A binder for this site on a nucleotidyltransferase domain-containing protein from Bdellovibrionales faces a mixed chemical problem. A helical stretch crowded with charges of both signs lies beside a patch of aromatic and aliphatic side chains interspersed with aspartates. Covering both means burying nonpolar surface without stranding a charge. All structures and binding effects described here are computed, and none has been measured.

Target sequence: MSEIRNILASVLDTKKRKSVSVFGSRATGKHRQYSDLDLWIESDPELTSRELQDLRERLEESDLPITVDVVTPATCLDAYRENILKTKMAWF

Starting nanobody: QVKLEESGGGLVQAGGSLRLSCAASGRTSGLYAMGWFRQTPGKERELVAAIRWSDGTTHYADSVKGRFTISRDNAKSTVYLQMNSLKPEDTAVYYCAAMWSPYTVDYWGPGTQVTVSS

A model of the two together, with the target as the first chain:
Amino acid sequence: MSEIRNILASVLDTKKRKSVSVFGSRATGKHRQYSDLDLWIESDPELTSRELQDLRERLEESDLPITVDVVTPATCLDAYRENILKTKMAWF
Amino acid sequence: QVKLEESGGGLVQAGGSLRLSCAASGRTSGLYAMGWFRQTPGKERELVAAIRWSDGTTHYADSVKGRFTISRDNAKSTVYLQMNSLKPEDTAVYYCAAMWSPYTVDYWGPGTQVTVSS
């Protein structure tokens, strides 16, 4: 968890009005220990495609025992948006 | 960066067939799925078919099951959509999509028009 926070802090370093929220089973408290971590990330300016790809690569390379799904307003499929916004919980 | 290039759209008579192709270029490490969405004016893009990159598992919208087949060539990072028994309601702009999670489309193709005349 602290490794994930360090990666996010580095990638979001130059962004303003940034927030990282958890959604899915970890937000509702119904998760198992090694369930996926689903993150909703907002920032100003928003992460570019390049920045988002770099973030995903760093998360993949970090040898985490879980999959980290990164979702932004720009990439989110419309079908999931309303539910994510209703159930997300601020992480930092 | 990833760039998606689509081909194969056009005009076809009802009952006919078309085959769409989409090639991904650039770094595809971590790719979750590729697939096709379609959109008619005034409506949101809807999933048509997707193929999971890790194991080739496919998913189809109910409206196209049995008529459309998605396939892939992993070596070329290319996805194909074979569209058979086309109906006028299949008329739409078809967009190739590359997904890095089940919740996102991270890259879209420019779209290709498919028009099915009665």

Residues are numbered sequentially along each chain, not by an antibody scheme. The nanobody engages mainly through CDR3, with help from CDR1 and the framework. Each mutant is compared with the parent sequence, the best design up to that point.

## Mutant 1: CDR1

R27H+G30R makes the nanobody far less likely to bind, by the model. In the parent sequence, Arg27 forms a salt bridge with the target's Glu57, while Gly30 has no steady partner. The mutant cannot be placed reliably. Histidine, shorter and mostly neutral, may fail to replace the ion pair, but arginine at position 30 could also be responsible.

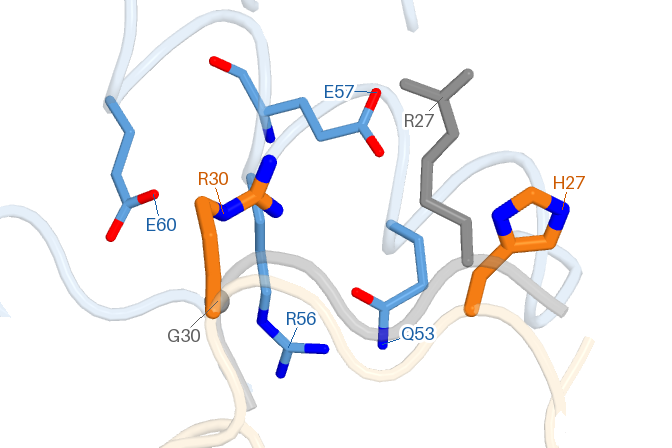
R27H+G30R near target Gln53, Arg56, Glu57 and Glu60, with old side chains gray, new ones orange and target residues blue. The close-ups each come from a single predicted structure, whose polar contacts are dashed; the description keeps to bonds found in a majority of the models.

## Mutant 2: position 104

With T104I, predicted affinity falls sharply. Thr104 of CDR3 rests against target Val71 and Thr75, and isoleucine leaves the binding mode uncertain. Both residues are β-branched, so the added bulk or missing hydroxyl is the probable cause.

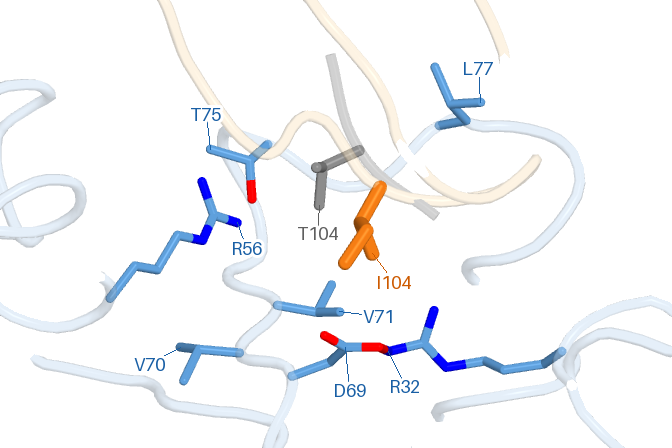
T104I among target Val70, Val71, Thr75 and Leu77.

## Mutant 3: positions 100 and 103

W100R+Y103P is much less likely to bind, by the model. In CDR3, Trp100 lies against target Gln53 and Arg56. Tyr103 nestles among the target's Phe23, Asp38, Asp69, Val71 and Tyr80, hydrogen-bonds to Asp38, and pairs its backbone with that of Leu77. No dependable complex emerges. Either substitution could explain this: arginine brings positive charge toward Arg56, and proline lacks both the phenol and a backbone NH.

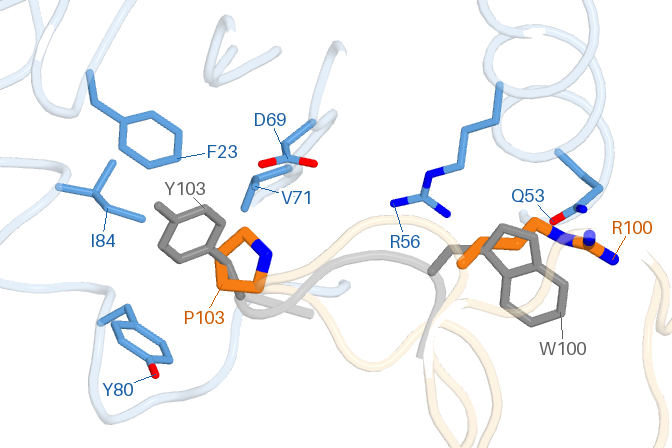
W100R+Y103P overlaid on the parent's pose, near target Phe23, Gln53, Arg56 and Tyr80.

## Mutant 4: position 105

Predicted affinity drops steeply with V105N. Val105 of CDR3 makes a backbone hydrogen bond with target Thr75 and touches Leu77. The mutant finds no clear orientation, perhaps because a polar amide is costly to bury beside leucine.

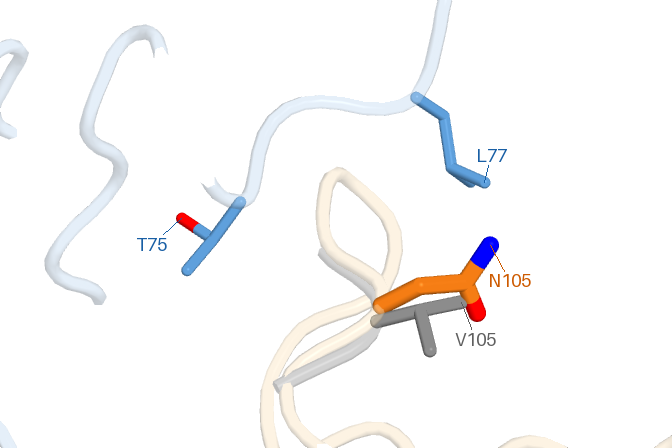
V105N beside target Thr75 and Leu77.

## Mutant 5: positions 101 and 106

S101L+D106E brings a large fall in predicted affinity. In the parent's CDR3, Ser101 contacts target Asp69 and Asp106 forms a salt bridge with target Arg56. The mutant's placement is unresolved. Leucine may crowd the interface, or the longer glutamate may misplace an otherwise conserved charge.

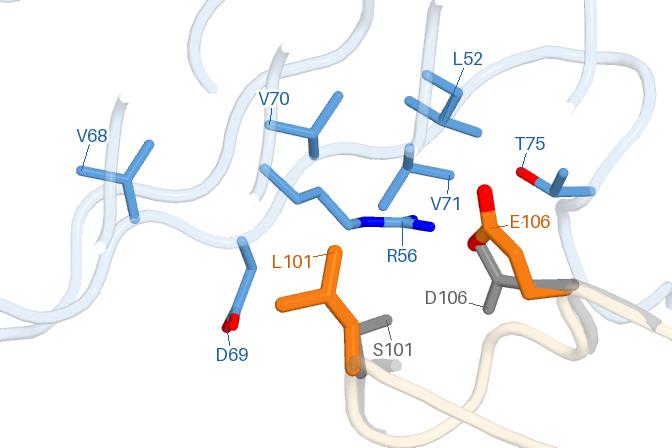
S101L+D106E overlaid on the parent's pose, near target Arg56, Asp69 and Val71.

## Mutant 6: positions 103 and 104

By the model, Y103P+T104Q is far less likely to bind. It removes the nanobody's well-surrounded tyrosine and lengthens the side chain facing target Val71 and Thr75. No trustworthy structure results, and with proline again present, the effect of glutamine cannot be separated.

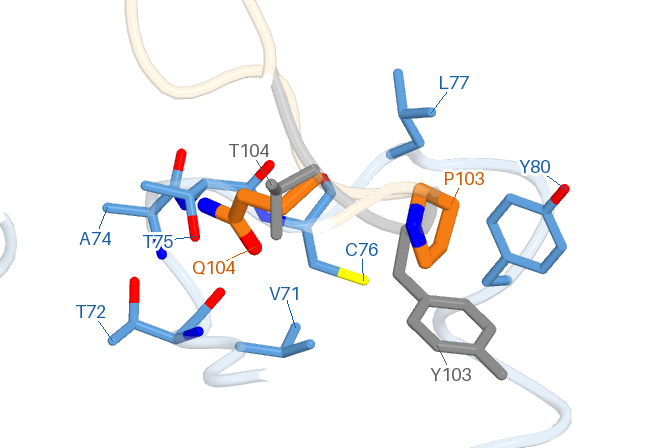
Y103P+T104Q overlaid on the parent's pose, near target Val71, Thr75, Leu77 and Tyr80.

## Mutant 7: positions 28 and 100

With T28L+W100F, predicted affinity rises. Position 28 in CDR1 has no steady target contact before or after. Phe100 keeps tryptophan's contact with target Arg56 but gives up Gln53. The nanobody's Arg27 now lies against Gln53 and gains a salt bridge to target Asp54, though it also nears the like-charged Arg50. Ser101 loosens from target Asp69.

The smaller ring may make room for Arg27, or Leu28 may reshape CDR1, so neither substitution can take sole credit. Both enter the parent sequence.

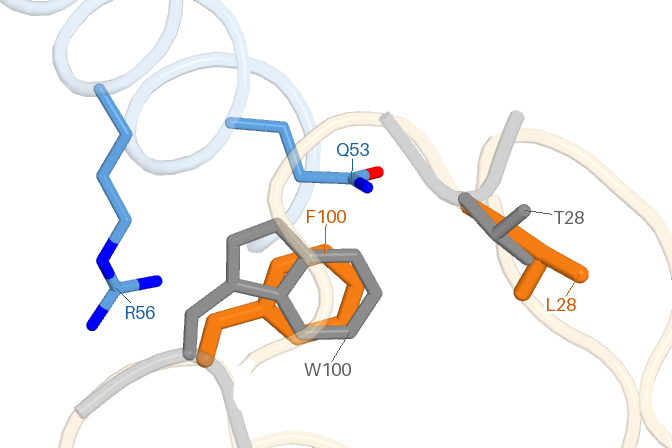
T28L+W100F, shown with target Gln53 and Arg56.

## Mutant 8: position 106

D106S lowers predicted affinity greatly. Serine cannot reproduce the aspartate's salt bridge with target Arg56, and the complex becomes ill-defined. This single substitution suggests that the ion pair helps hold CDR3 in place.

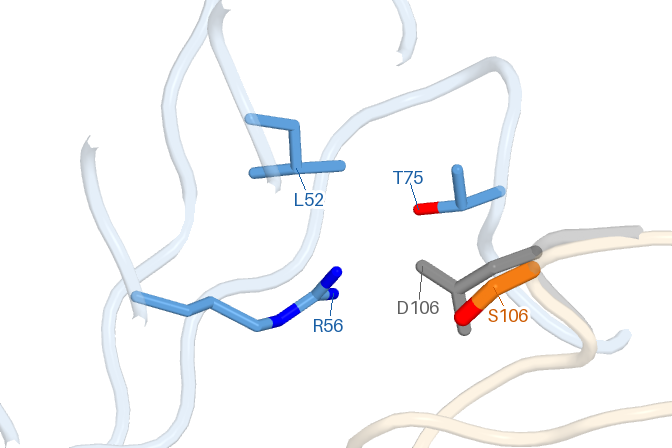
D106S overlaid on the parent's pose, near target Leu52, Arg56 and Thr75.

## Mutant 9: position 27

The R27E mutant is much less likely to bind, by the model. Glu27 retains arginine's contact and backbone hydrogen bond with target Gln53, but the salt bridges to Asp54 and Glu57 give way to a like-charge approach to Glu57. Nanobody Ser101 regains target Asp69, while Tyr107 loses target Ser49. Escaping repulsion from the target's Arg50 apparently cannot repay the lost ion pairs.

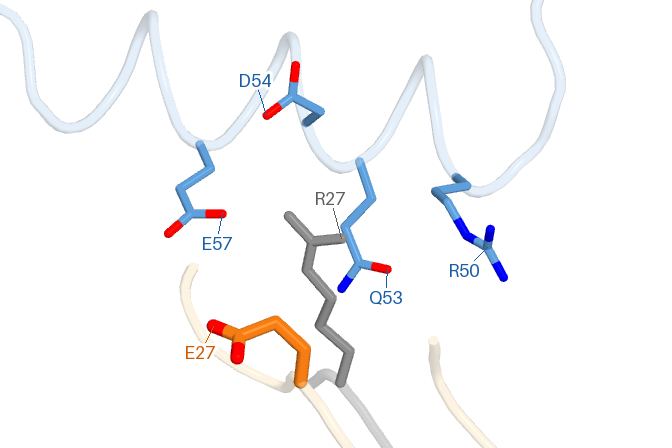
R27E facing target Arg50, Gln53, Asp54 and Glu57.

## Mutant 10: position 105

V105Y sends predicted affinity sharply down. Valine fits beside target Thr75 and Leu77, whereas the tyrosine mutant has no convincing docked arrangement. A large ring may keep the backbones too far apart to hydrogen-bond.

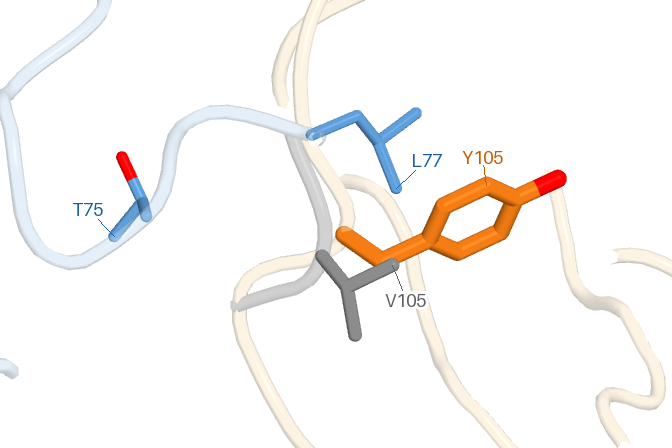
V105Y overlaid on the parent's pose, beside target Thr75 and Leu77.

## Mutant 11: position 100

F100L leaves the nanobody far less likely to bind, by the model. Phe100 lies against target Arg56, and with leucine the model cannot settle on a complex. Since tryptophan and phenylalanine both serve, the position seems to need a flat aromatic face, a good partner for arginine, beyond mere hydrophobicity.

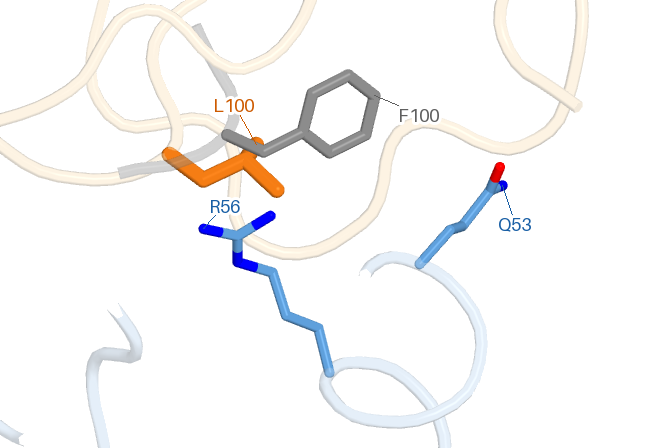
F100L near target Gln53 and Arg56.

## Mutant 12: position 103

For Y103N, the fall in predicted affinity is large, and the binding geometry becomes uncertain. Asparagine can hydrogen-bond, but it is probably too short to reach target Asp38 and too small to cover Phe23, Val71 and Tyr80 as tyrosine does.

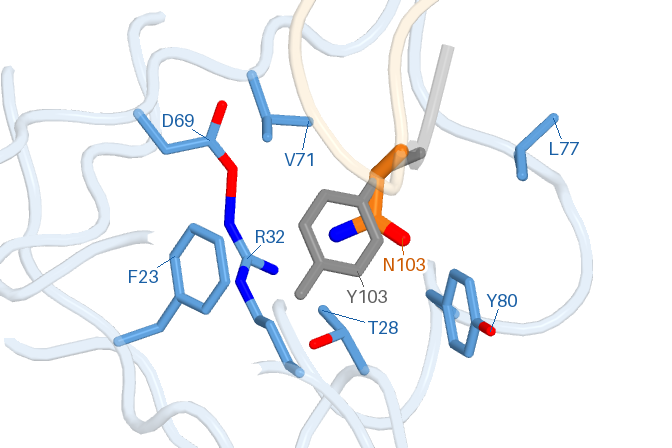
Y103N among target Phe23, Asp69, Val71 and Tyr80.

## Mutant 13: positions 101 and 103

S101T+Y103E is far less likely to bind, by the model. Ser101 only grazes the target in the parent sequence, whereas Tyr103 is closely enclosed. The mutant lacks a credible placement. Glutamate would replace the ring with a negative charge near target Asp38 and Asp69, a plausible cause, although threonine may contribute.

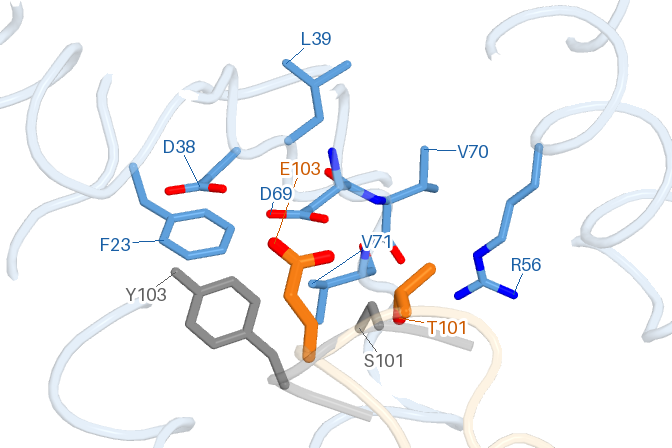
S101T+Y103E overlaid on the parent's pose, near target Phe23, Asp38, Asp69 and Val71.

## Mutant 14: position 102

P102R raises predicted affinity. Pro102 of CDR3 sits against target Asp69, while arginine merely brushes Asp69, Leu77 and Tyr80. These contacts do not explain the gain; a freer backbone or long-range attraction to the aspartate is possible. Arg102 joins the parent sequence.

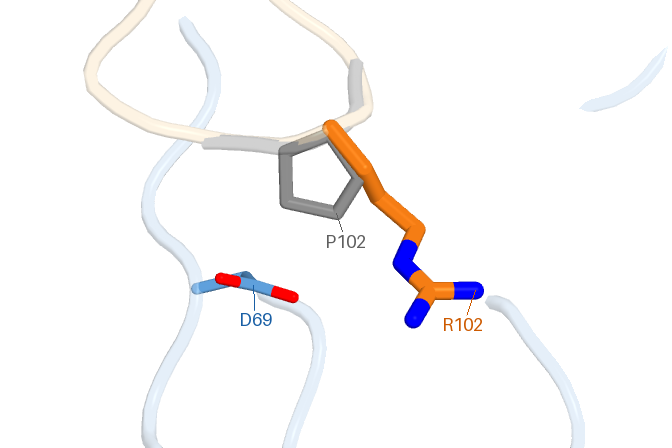
P102R near target Asp69.

## Mutant 15: position 104

Predicted affinity falls a long way with T104D. Threonine's fit against target Val71 and Thr75 yields to an undetermined binding mode. Burying a carboxylate there is probably expensive, and the isoleucine result suggests that the space wants something both small and neutral.

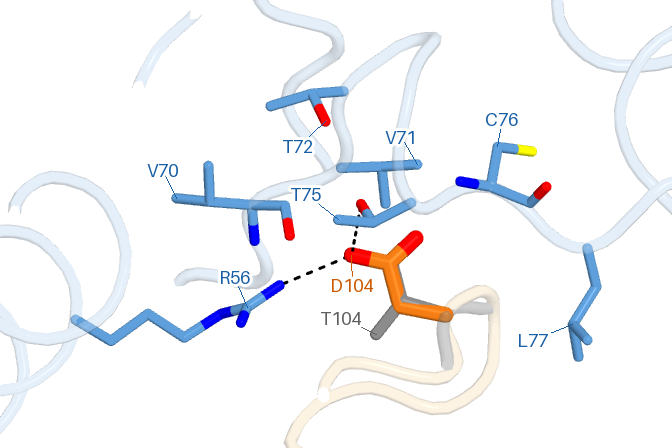
T104D among target Val70, Val71, Thr75 and Leu77.

## Mutant 16: position 105

V105A makes the nanobody more likely to bind, by the model. Alanine keeps valine's backbone hydrogen bond with target Thr75 but no longer touches Leu77. Taken with asparagine and tyrosine, this suggests that a small nonpolar residue lets the backbones meet most comfortably. Ala105 is carried into the parent sequence.

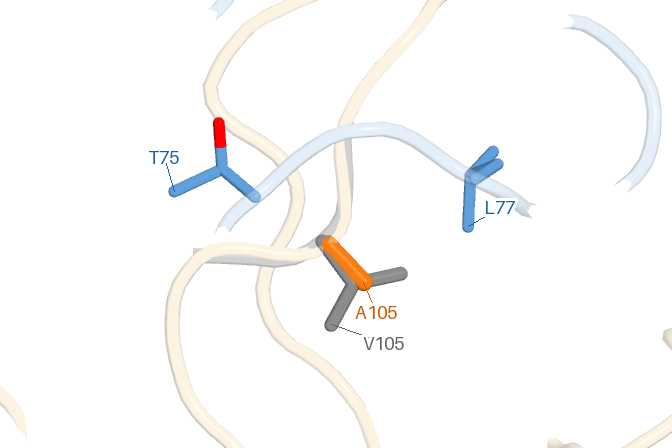
V105A beside target Thr75 and Leu77.

## Mutant 17: positions 104 and 107

With T104S+Y107V, predicted affinity falls steeply. Ser104 keeps threonine's contact with target Thr75 but loses Val71. Tyr107 of CDR3 touches target Ser49 and hydrogen-bonds to Gln53, whereas valine scarcely reaches Gln53. The nanobody's Arg27 also loses its hold on target Gln53 and Asp54. Both substitutions thin the interface, and their shares cannot be told apart.

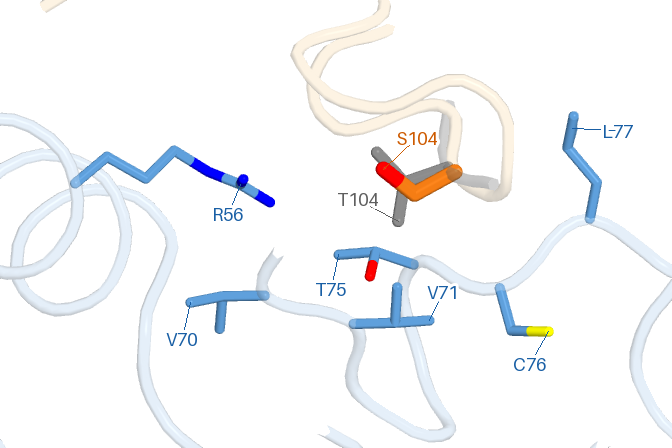
T104S near target Val71, Thr75 and Leu77.

## What the target asks of a binder

The best design is mutant 16, which carries T28L+W100F+P102R+V105A. Its modelled interface is confident, and its predicted affinity is far above that of the starting nanobody.

Final sequence: QVKLEESGGGLVQAGGSLRLSCAASGRLSGLYAMGWFRQTPGKERELVAAIRWSDGTTHYADSVKGRFTISRDNAKSTVYLQMNSLKPEDTAVYYCAAMFSRYTADYWGPGTQVTVSS

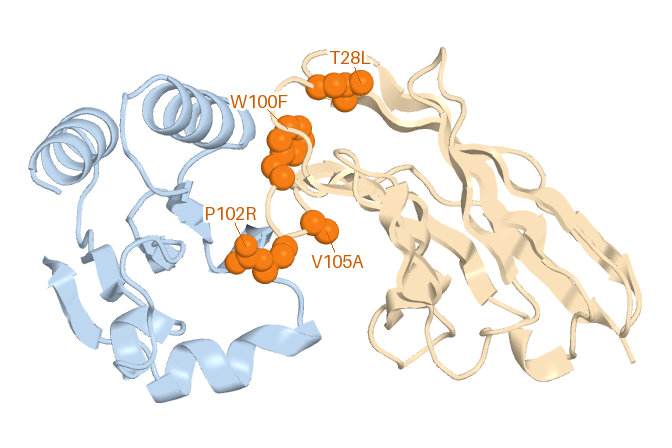
The whole final complex, with the target pale blue, the nanobody pale orange and side chains that differ from the start as orange spheres.

Against the target's charged helix, the predictions favor arginine at binder position 27 to pair with Asp54 and Glu57, and an aromatic ring at 100 with aspartate at 106 to engage Arg56. Binder Tyr107 adds contacts with target Ser49 and Gln53, though it is never tested alone.

On the neighboring patch, they favor tyrosine at 103 to cover the target's nonpolar side chains and bond to Asp38, threonine at 104 against Val71 and Thr75, and a small nonpolar residue, preferably alanine, at 105. Backbone hydrogen bonds to target Thr75 and Leu77 persist, as does the contact of framework Phe37 with Leu77. Arginine is preferred to proline at 102, for unclear reasons.

The predictions disfavor reversing the charge at 27, removing it at 106, losing the rings at 100 or 103, adding bulk or charge at 104, and placing a large or polar side chain at 105.